Student: The target is an FHA domain-containing protein from Chloroflexota, possibly just one domain of it, and the binder is an 85-residue minibinder.

Target sequence: MAGETRKFDHDTNPELTADPAIKPIDLGMPRPWRIALRLMDFQMQMIFDLGGTIVIGRAHPESGFYPDVDLGGFKGNEMGVSREHLYFKLDGDRVTVIDNGSANGTHLNGVWMKPHEAYPIRHGDEITLGLMKLQVELLTNPFF

Starting binder: MSVNVEIFNLTDETVELTVRWVDDEDEERVIEYSLAPGEILVIIRVKTAIIEVDTVPGPVEVDPTNPGDFEVRIFKDEIEVIQEQ

This is the structural model for those sequences.
């Protein structure tokens, strides 16, 4: 039976990871969202500052396709990661993720994501692309 | 043109990194990171980067002229830089 999955509440109150007691004074510079994706099986952390869209998937050199985050080097093909699997985007002041019709689907905290729909994420969320598990950290960069 | 930069700690001790980079939107970025033994840190969308490692003299520069990701491999007394393709 095709699974209908419960849609996450878009009116979330994510707790930012920055502790106000250790956060430096904001001198008028914007604080870009810094995102860390932790691949638990590989002791690896990928870090990017989210402004535009970040594409997560695996490269396909034969067609010249390269995502922004290439999981192919970490057994992405064997774990069912699609070439253009998942997007990270800002929607206003919220970090969202969108499954791009991946072959093996995407789960957010164990719940199947409906393709092409935006889901807000919070610090500590787990995203599974096929069989590949990523833990999401939302970081505040106090120096920007 | 931008690349990913993969930084490997191939020592048995934590190393302290400073990575300064320009991303593909021409924004200047910096991170200070404590890289545990065997840990990999990946910086994406790098046009240029300067990597400083507390245990090795001199900065490492990544200034790609060809597509392909860079591997920065940290050993006890040296750093090896390899471009994949």
């Amino acid at each position: 039976m095709a699974g209908e999955t419960r849609k996450f509440d878009h009116d979330t109150n994510p707790e930012l990871t920055a502790d106000p007691a250790i956060k430096p004074i904001d001198l008028g510079m914007p604080r870009p969202w810094r995102i860390a994706l932790r691949l638990m099986d590989f002791q690896m952390q990928m870090i990017f500052d989210l402004g535009g869209t970040i594409v997560i998937g695996r490269a396909h050199p034969e067609s010249g396709f390269y995502p922004d985050v290439d999981l192919g080097g970490f057994k992405g093909n064997e774990m069912g990661v699609s070439r253009e699997h998942l997007y990270f985007k800002l929607d206003g002041d919220r970090v969202t993720v969108i499954d791009n019709g991946s072959a093996n689907g995407t789960h957010l905290n164990g719940v199947w994501m409906k393709p092409h729909e935006a889901y807000p994420i919070r610090h500590g969320d787990e995203i599974t692309l096929g069989l590949m598990k990523l833990q999401v950290e939302l970081l505040t960069n106090p120096f920007f | 043109m931008s690349v990913n930069v993969e930084i490997f700690n191939l020592t048995d001790e934590t190393v302290e990194l400073t990575v300064r980079w320009v991303d593909d939107e021409d924004e200047e970025r910096v991170i200070e990171y404590s890289l545990a033994p065997g840990e990999i840190l990946v910086i994406i969308r790098v046009k240029t980067a300067i990597i400083e490692v507390d245990t090795v003299p001199g900065p490492v520069e990544v200034d790609p002229t060809n597509p392909g990701d860079f591997e920065v491999r940290i050993f006890k007394d040296e750093i090896e830089v390899i471009q994949e393709q």

Where do they meet?

Tutor: The target's site comprises strand residues R34, M44 through D49, T53 and I54, plus loop residues P32, Q43, Y66, D68, V69, D70 and F74. The binder's fourth strand pairs with the target's backbone, with its third strand alongside. All structures and effects on binding here come from prediction, not laboratory measurement.

Student: What happens with R29Q, I31V and R45K together?

Tutor: The binder's third-strand R29 forms a salt bridge with the target's D49 and touches F144. On that strand, I31 rests on the target's I47, while loop residue R45 contacts the target's I54 and pairs with D68. This candidate is predicted to weaken binding. It has no reliable placement, so the responsible mutation is unclear.

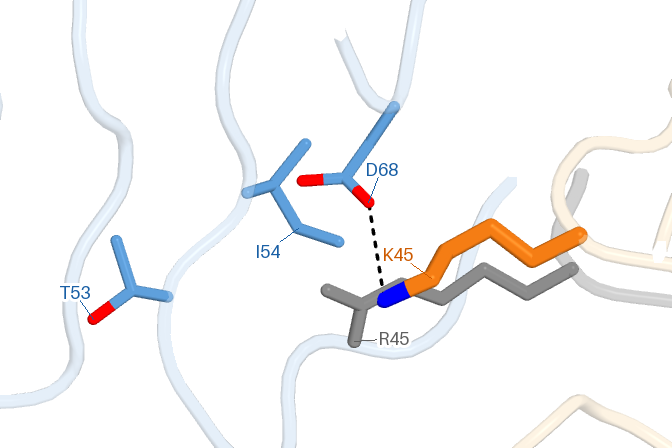
R45K near the target's T53, I54 and D68, with the old side chain gray, the new one orange and target residues blue. Here and below, any dashes link polar atoms that lie close in one sampled model; a bond that most other predictions lack is treated as absent in the text.

Student: And R29Y alone?

Tutor: It replaces the arginine paired with the target's D49, and is far inferior by the score. No dependable complex emerges. A rigid, uncharged ring may fit poorly beside that aspartate.

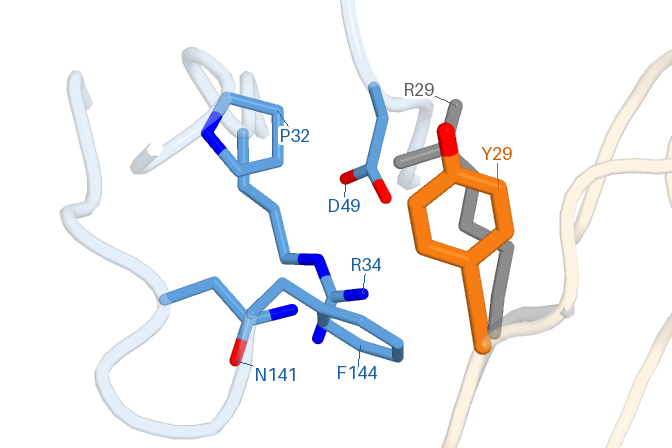
R29Y laid onto the earlier pose, near the target's R34, D49 and F144.

Student: What about R29K, G38N and R45N?

Tutor: These replace the arginines paired with the target's D49 and D68, and a fourth-strand glycine that grazes the target's Q43. Predicted binding is about unchanged, and the starting design stays. The binder repositions, and none of the new residues keeps a lasting contact. Those salt bridges are apparently dispensable in some arrangements.

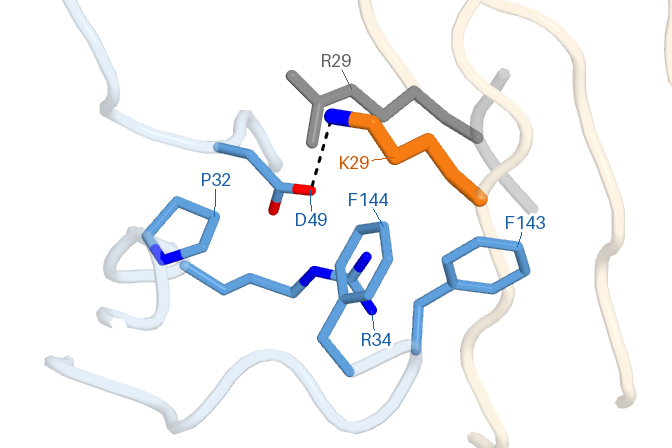
R29K near the target's R34, D49 and F144.

Student: How do Y33L, E39L and L41Q fare?

Tutor: The binder's third-strand Y33 hydrogen-bonds to the target's Q45 and lies against I47. On the fourth strand, E39 brushes the target's Q43 and Q45, and L41 also meets I47. The combination is predicted to weaken binding, and its placement is uncertain. Losing a hydrogen bond and some nonpolar cover over the target's I47 could both matter.

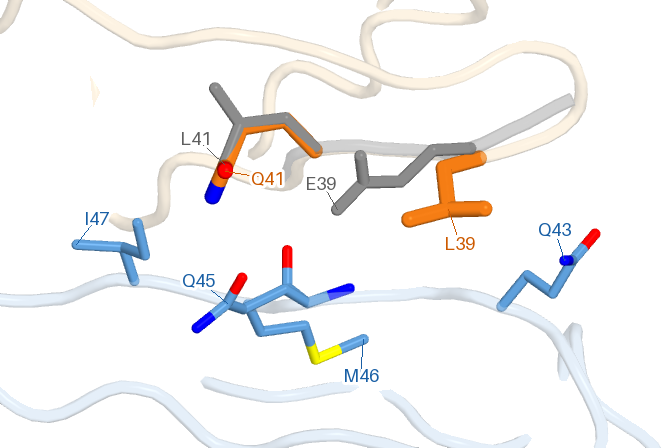
E39L and L41Q laid onto the earlier pose, near the target's Q43, Q45 and I47.

Student: What of E28L, I40V and R45M?

Tutor: The binder's third-strand E28 has no regular partner. Fourth-strand I40 makes backbone hydrogen bonds with the target's Q43 and Q45 and touches M44, while R45 meets the target's I54 and D68. The score is about level, so nothing is adopted. In a somewhat moved binder, V40 keeps those contacts, L28 stays free, and M45 retains only the target's I54. Valine branches like isoleucine, which may make it a tolerable substitute.

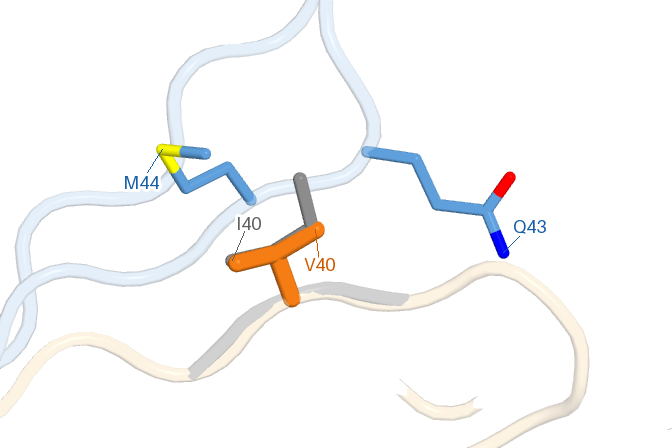
I40V near the target's Q43 and M44, with the old binder laid onto the new pose.

Student: And W21S, Y33Q and E71R?

Tutor: The binder's second-strand W21 skims the target's R34, Y33 engages the target's Q45 and I47, and seventh-strand E71 has no lasting contact. This candidate is predicted to weaken binding greatly, with no trustworthy pose. Removing two aromatic rings might harm the interface or the binder's fold, but the effects cannot be separated.

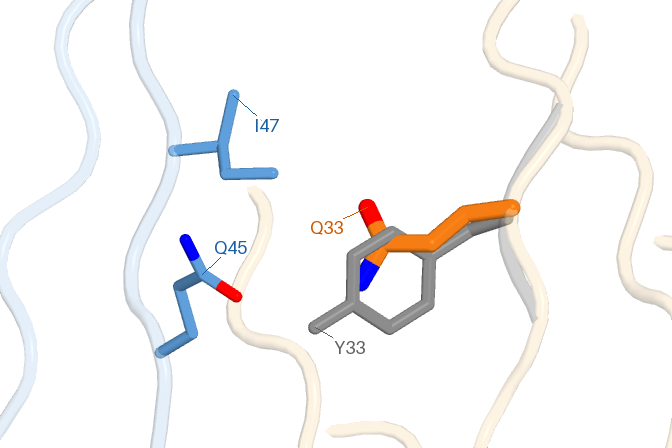
Y33Q laid onto the earlier pose, near the target's Q45 and I47.

Student: What does I31L do?

Tutor: The binder's I31 rests against the target's I47. Leucine is superior by the score and enters the running best. It keeps that contact and also reaches the target's R34. Branching farther from the backbone probably lets an equally large nonpolar side chain fit between them.

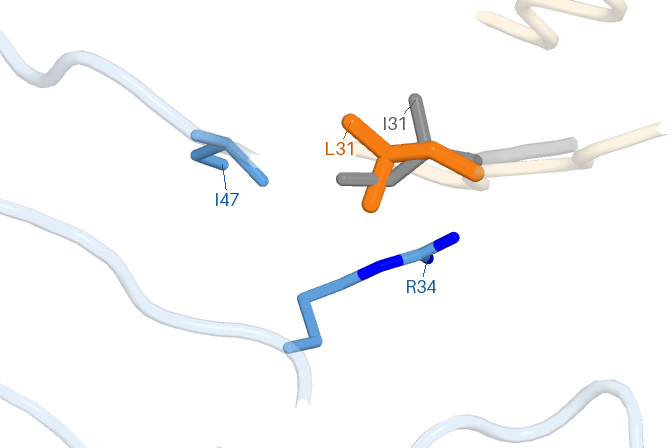
I31L beside the target's R34 and I47.

Student: And R29Q on that background?

Tutor: The binder's R29 still pairs with the target's D49. The mutation is predicted to weaken binding. Glutamine only grazes the target's R34, D49, N141 and F143. The lost charge pair plausibly matters in this pose, although the earlier repositioned lysine candidate managed without it.

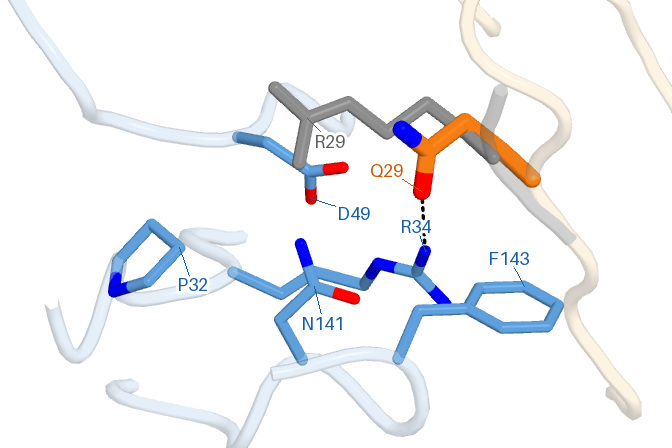
R29Q near the target's R34, D49, N141 and F143.

Student: What about V30Q, E39Y and V42Q?

Tutor: The binder's third-strand V30 has a backbone hydrogen bond to the target's R34 and touches F143. E39 leans on the target's Q43. Fourth-strand V42 contacts the target's M44 and M46 and pairs backbones with Q45 and I47. By the score, the result is far inferior, and no convincing pose appears. A polar amide between two methionines is one suspect.

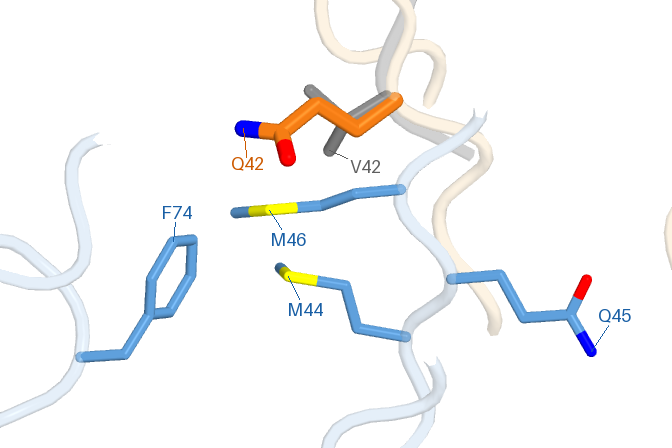
V42Q laid onto the earlier pose, near the target's M44, M46 and F74.

Student: How about M1R, N4Q and V30E?

Tutor: In the binder's opening loop, M1 has no regular partner and N4 brushes the target's D68. V30 meets the target's R34 and F143. Together the mutations are predicted to strengthen binding greatly, and all join the running best.

The binder's Q4 now lies against the target's D70 and hydrogen-bonds to its backbone. E30 keeps the backbone bond but loses F143, and R1 remains free. The binder's E6 and I40 gain contact with the target's F74, and I44 with M46. Glutamine's extra reach may help, though no mutation is isolated.

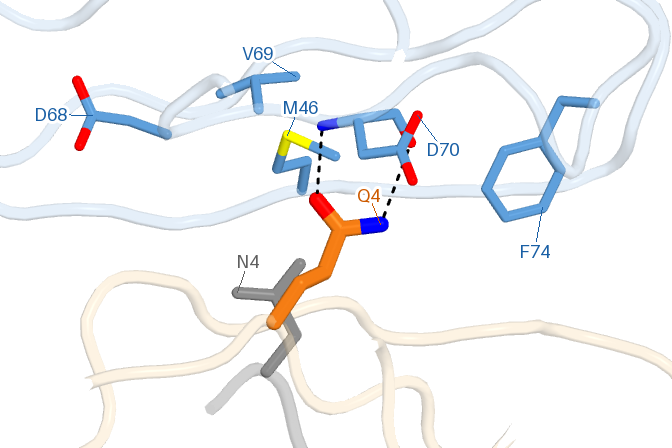
N4Q near the target's D68, D70 and F74.

Student: What follows from E6D, E27N and D69N?

Tutor: The binder's first-strand E6 touches the target's F74, third-strand E27 has no lasting contact, and loop residue D69 sits against the target's like-charged D70. This candidate is superior by the score and becomes the running best. N69 hydrogen-bonds to the target's D70, D6 only skims F74, and N27 stays free. The binder's I44 loses the target's M46. Exchanging repulsion for a hydrogen bond is the likeliest explanation, though three mutations share the result.

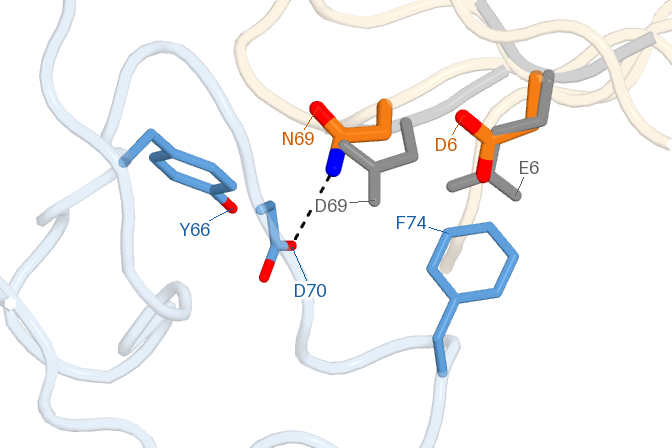
D69N and E6D near the target's Y66, D70 and F74.

Student: And E39D?

Tutor: The binder's E39 lies against the target's Q43. Shortening it is predicted to weaken binding. Aspartate gains a hydrogen bond to that glutamine, but the binder's P37 loses its backbone bond to the same residue. The new bond may not repay the disturbance.

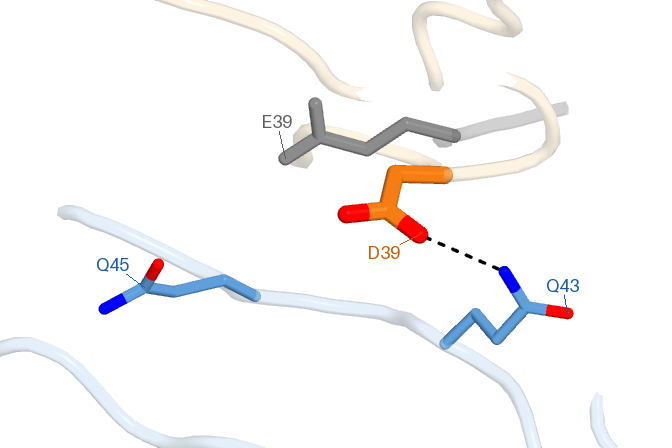
E39D beside the target's Q43 and Q45.

Student: What about Q4W, P37S and I40Y?

Tutor: The binder's Q4 bonds to the target's D70, loop residue P37 bonds to the target's Q43, and I40 touches the target's M44 and F74 while pairing strands. The candidate proves far inferior by the score. The binder moves, and W4 contacts the target's M46, V69, D70 and F74 and bonds to D68's backbone. S37 loses its partner, while Y40 and V42 both lack contact with the target's F74. The bulky rings may displace a better fit.

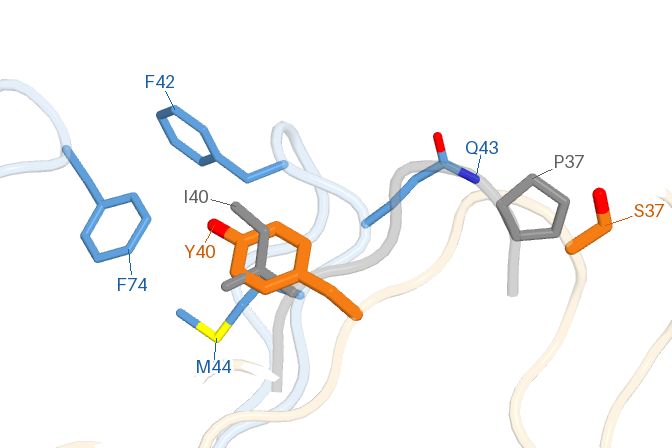
I40Y and P37S near the target's Q43, M44 and F74.

Student: How do E30R, V42T and Q85E turn out?

Tutor: The binder's E30 has a backbone bond to the target's R34, V42 nestles among the target's M44, M46 and F74, and terminal Q85 has no regular partner. A large weakening of binding is predicted, without a reliable pose. A positive charge near the target's R34, or a hydroxyl in that nonpolar patch, could be responsible.

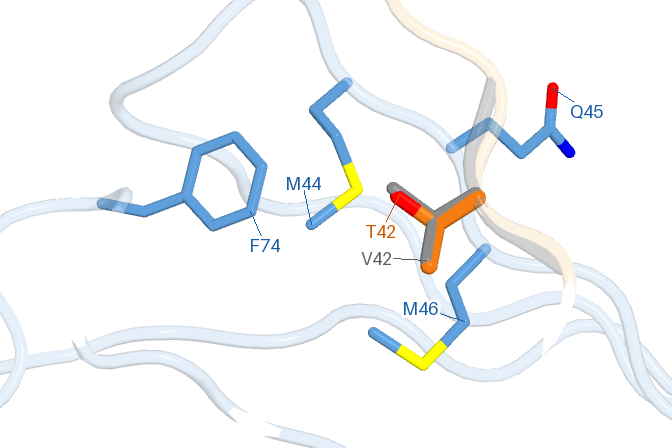
V42T laid onto the earlier pose, near the target's M44, M46 and F74.

Student: What does I40L do?

Tutor: The binder's I40 pairs with the target's Q43 and Q45 and touches M44 and F74. Leucine is far inferior by the score. It keeps those contacts, but the binder's V42 loses the target's F74, and P67 loses the target's Y66. Branching next to the backbone, as in isoleucine and valine, may hold this strand better, although the contacts hardly explain so large a drop.

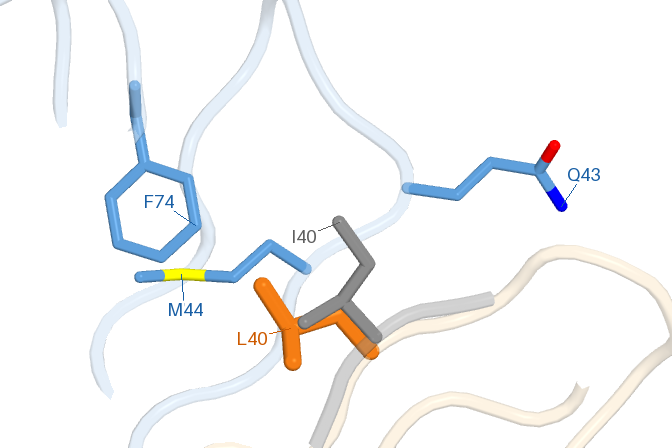
I40L beside the target's Q43, M44 and F74.

Student: And E30K, L31Y and I44L?

Tutor: The binder's E30 bonds to the target's R34, L31 touches the target's I47, and loop residue I44 sits among the target's F48, I54, D68 and V69. These mutations are predicted to weaken binding sharply. The binder settles differently. K30 keeps its backbone bond, and Y31 meets the target's R34, I47 and L139 and hydrogen-bonds to Q45. L44 gains backbone pairing with the target's I47 but retains only F48 of its old neighbors. The binder's Q4 also loses the target's D70, and Y33 loses I47. Those losses probably outweigh the gains.

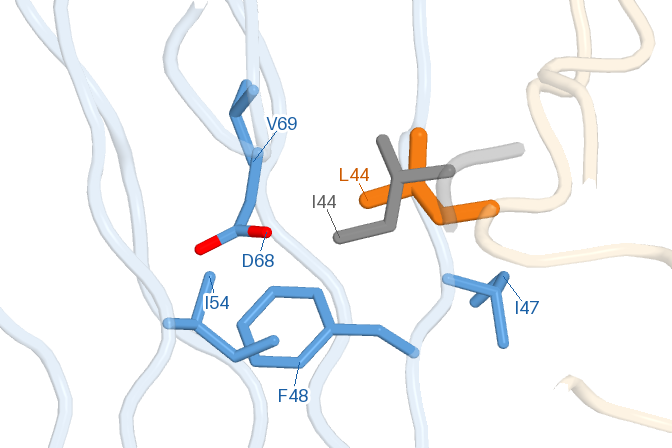
I44L near the target's F48, I54, D68 and V69.

Student: What about E39Q?

Tutor: It neutralizes the binder glutamate resting on the target's Q43. The score makes this far inferior. The binder adopts another pose altogether, with Q39 grazing the target's M46, I47, D68 and V69. Since aspartate also fares worse, both length and charge may matter, but the contacts do not explain the rearrangement.

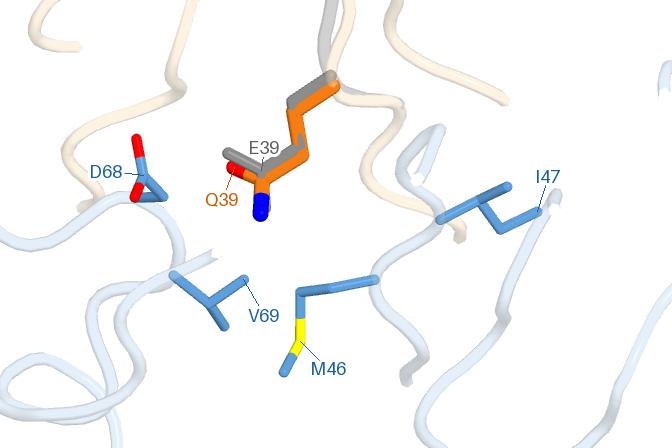
E39Q near the target's M46, I47, D68 and V69, with the old binder laid onto the new pose.

Student: And I40R?

Tutor: This replaces the isoleucine against the target's M44 and F74, and is predicted to weaken binding. Arginine preserves the strand pairing and the M44 contact but misses F74. Again the binder's V42 loses the target's F74, and P67 loses Y66. A long, charged side chain probably suits this patch less well than a compact, branched one.

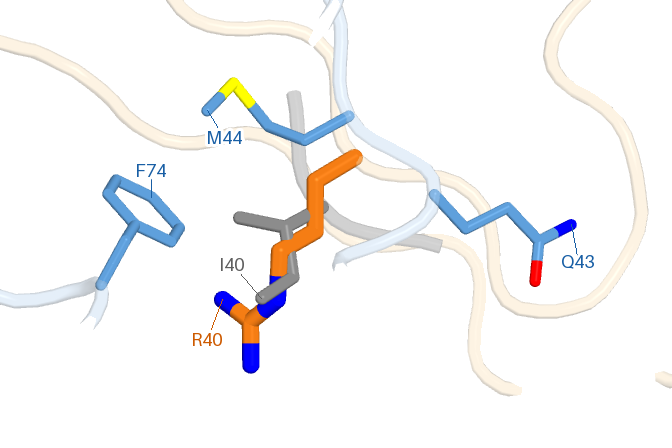
I40R beside the target's Q43, M44 and F74.

Student: What happens with L41I, P67D and N69R?

Tutor: The binder's L41 touches the target's I47, loop residue P67 rests on the target's Y66, and N69 hydrogen-bonds to the target's D70. This candidate is far inferior by the score. The binder slides, yet I41 and D67 keep their partners, R69 forms a salt bridge with the target's D70, and D6 gains F74. These contacts do not account for the decline, though losing proline might loosen the loop.

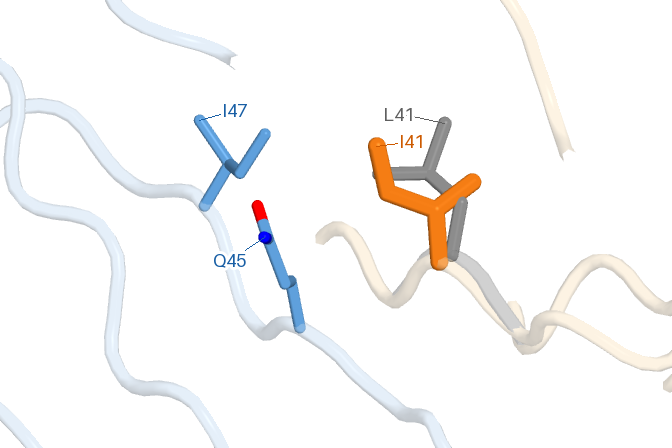
L41I near the target's Q45 and I47, with the old binder laid onto the new pose.

Student: Which design is best overall?

Tutor: The one carrying M1R, N4Q, E6D, E27N, V30E, I31L and D69N. It is far superior to the start by the score, and its predicted interface is confident.

Final binder: RSVQVDIFNLTDETVELTVRWVDDEDNERELEYSLAPGEILVIIRVKTAIIEVDTVPGPVEVDPTNPGNFEVRIFKDEIEVIQEQ

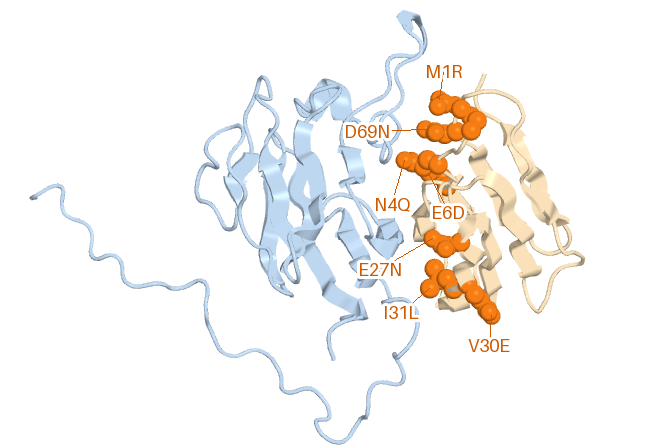
The final complex, with the target pale blue, the binder pale orange and side chains that differ from the start as orange spheres.

Student: So what does this target want from a binder?

Tutor: The predictions favor backbone pairing from binder positions 40 and 42 to the target's Q43, Q45 and I47. Compact, branched, nonpolar I40 and V42 cover the target's M44, M46 and F74, while I44 sits among F48, I54 and V69. The binder's L31, Y33 and L41 cover the target's I47, with leucine preferred over isoleucine at 31.

Around that core, they favor the binder's R29 against the target's D49, E39 against Q43, and the neutral amides Q4 and N69 against D70. The binder's R45 pairs with the target's D68 but appears more replaceable.

They disfavor leucine or arginine at binder position 40, aspartate or glutamine at 39, and tyrosine or glutamine at 29. Polar residues at 42, positive charges at 30 and replacements for Y33 also look risky, though these appear only in combinations. An added hydrogen bond or salt bridge is no guarantee of stronger predicted binding, especially when the binder shifts or loses existing contacts.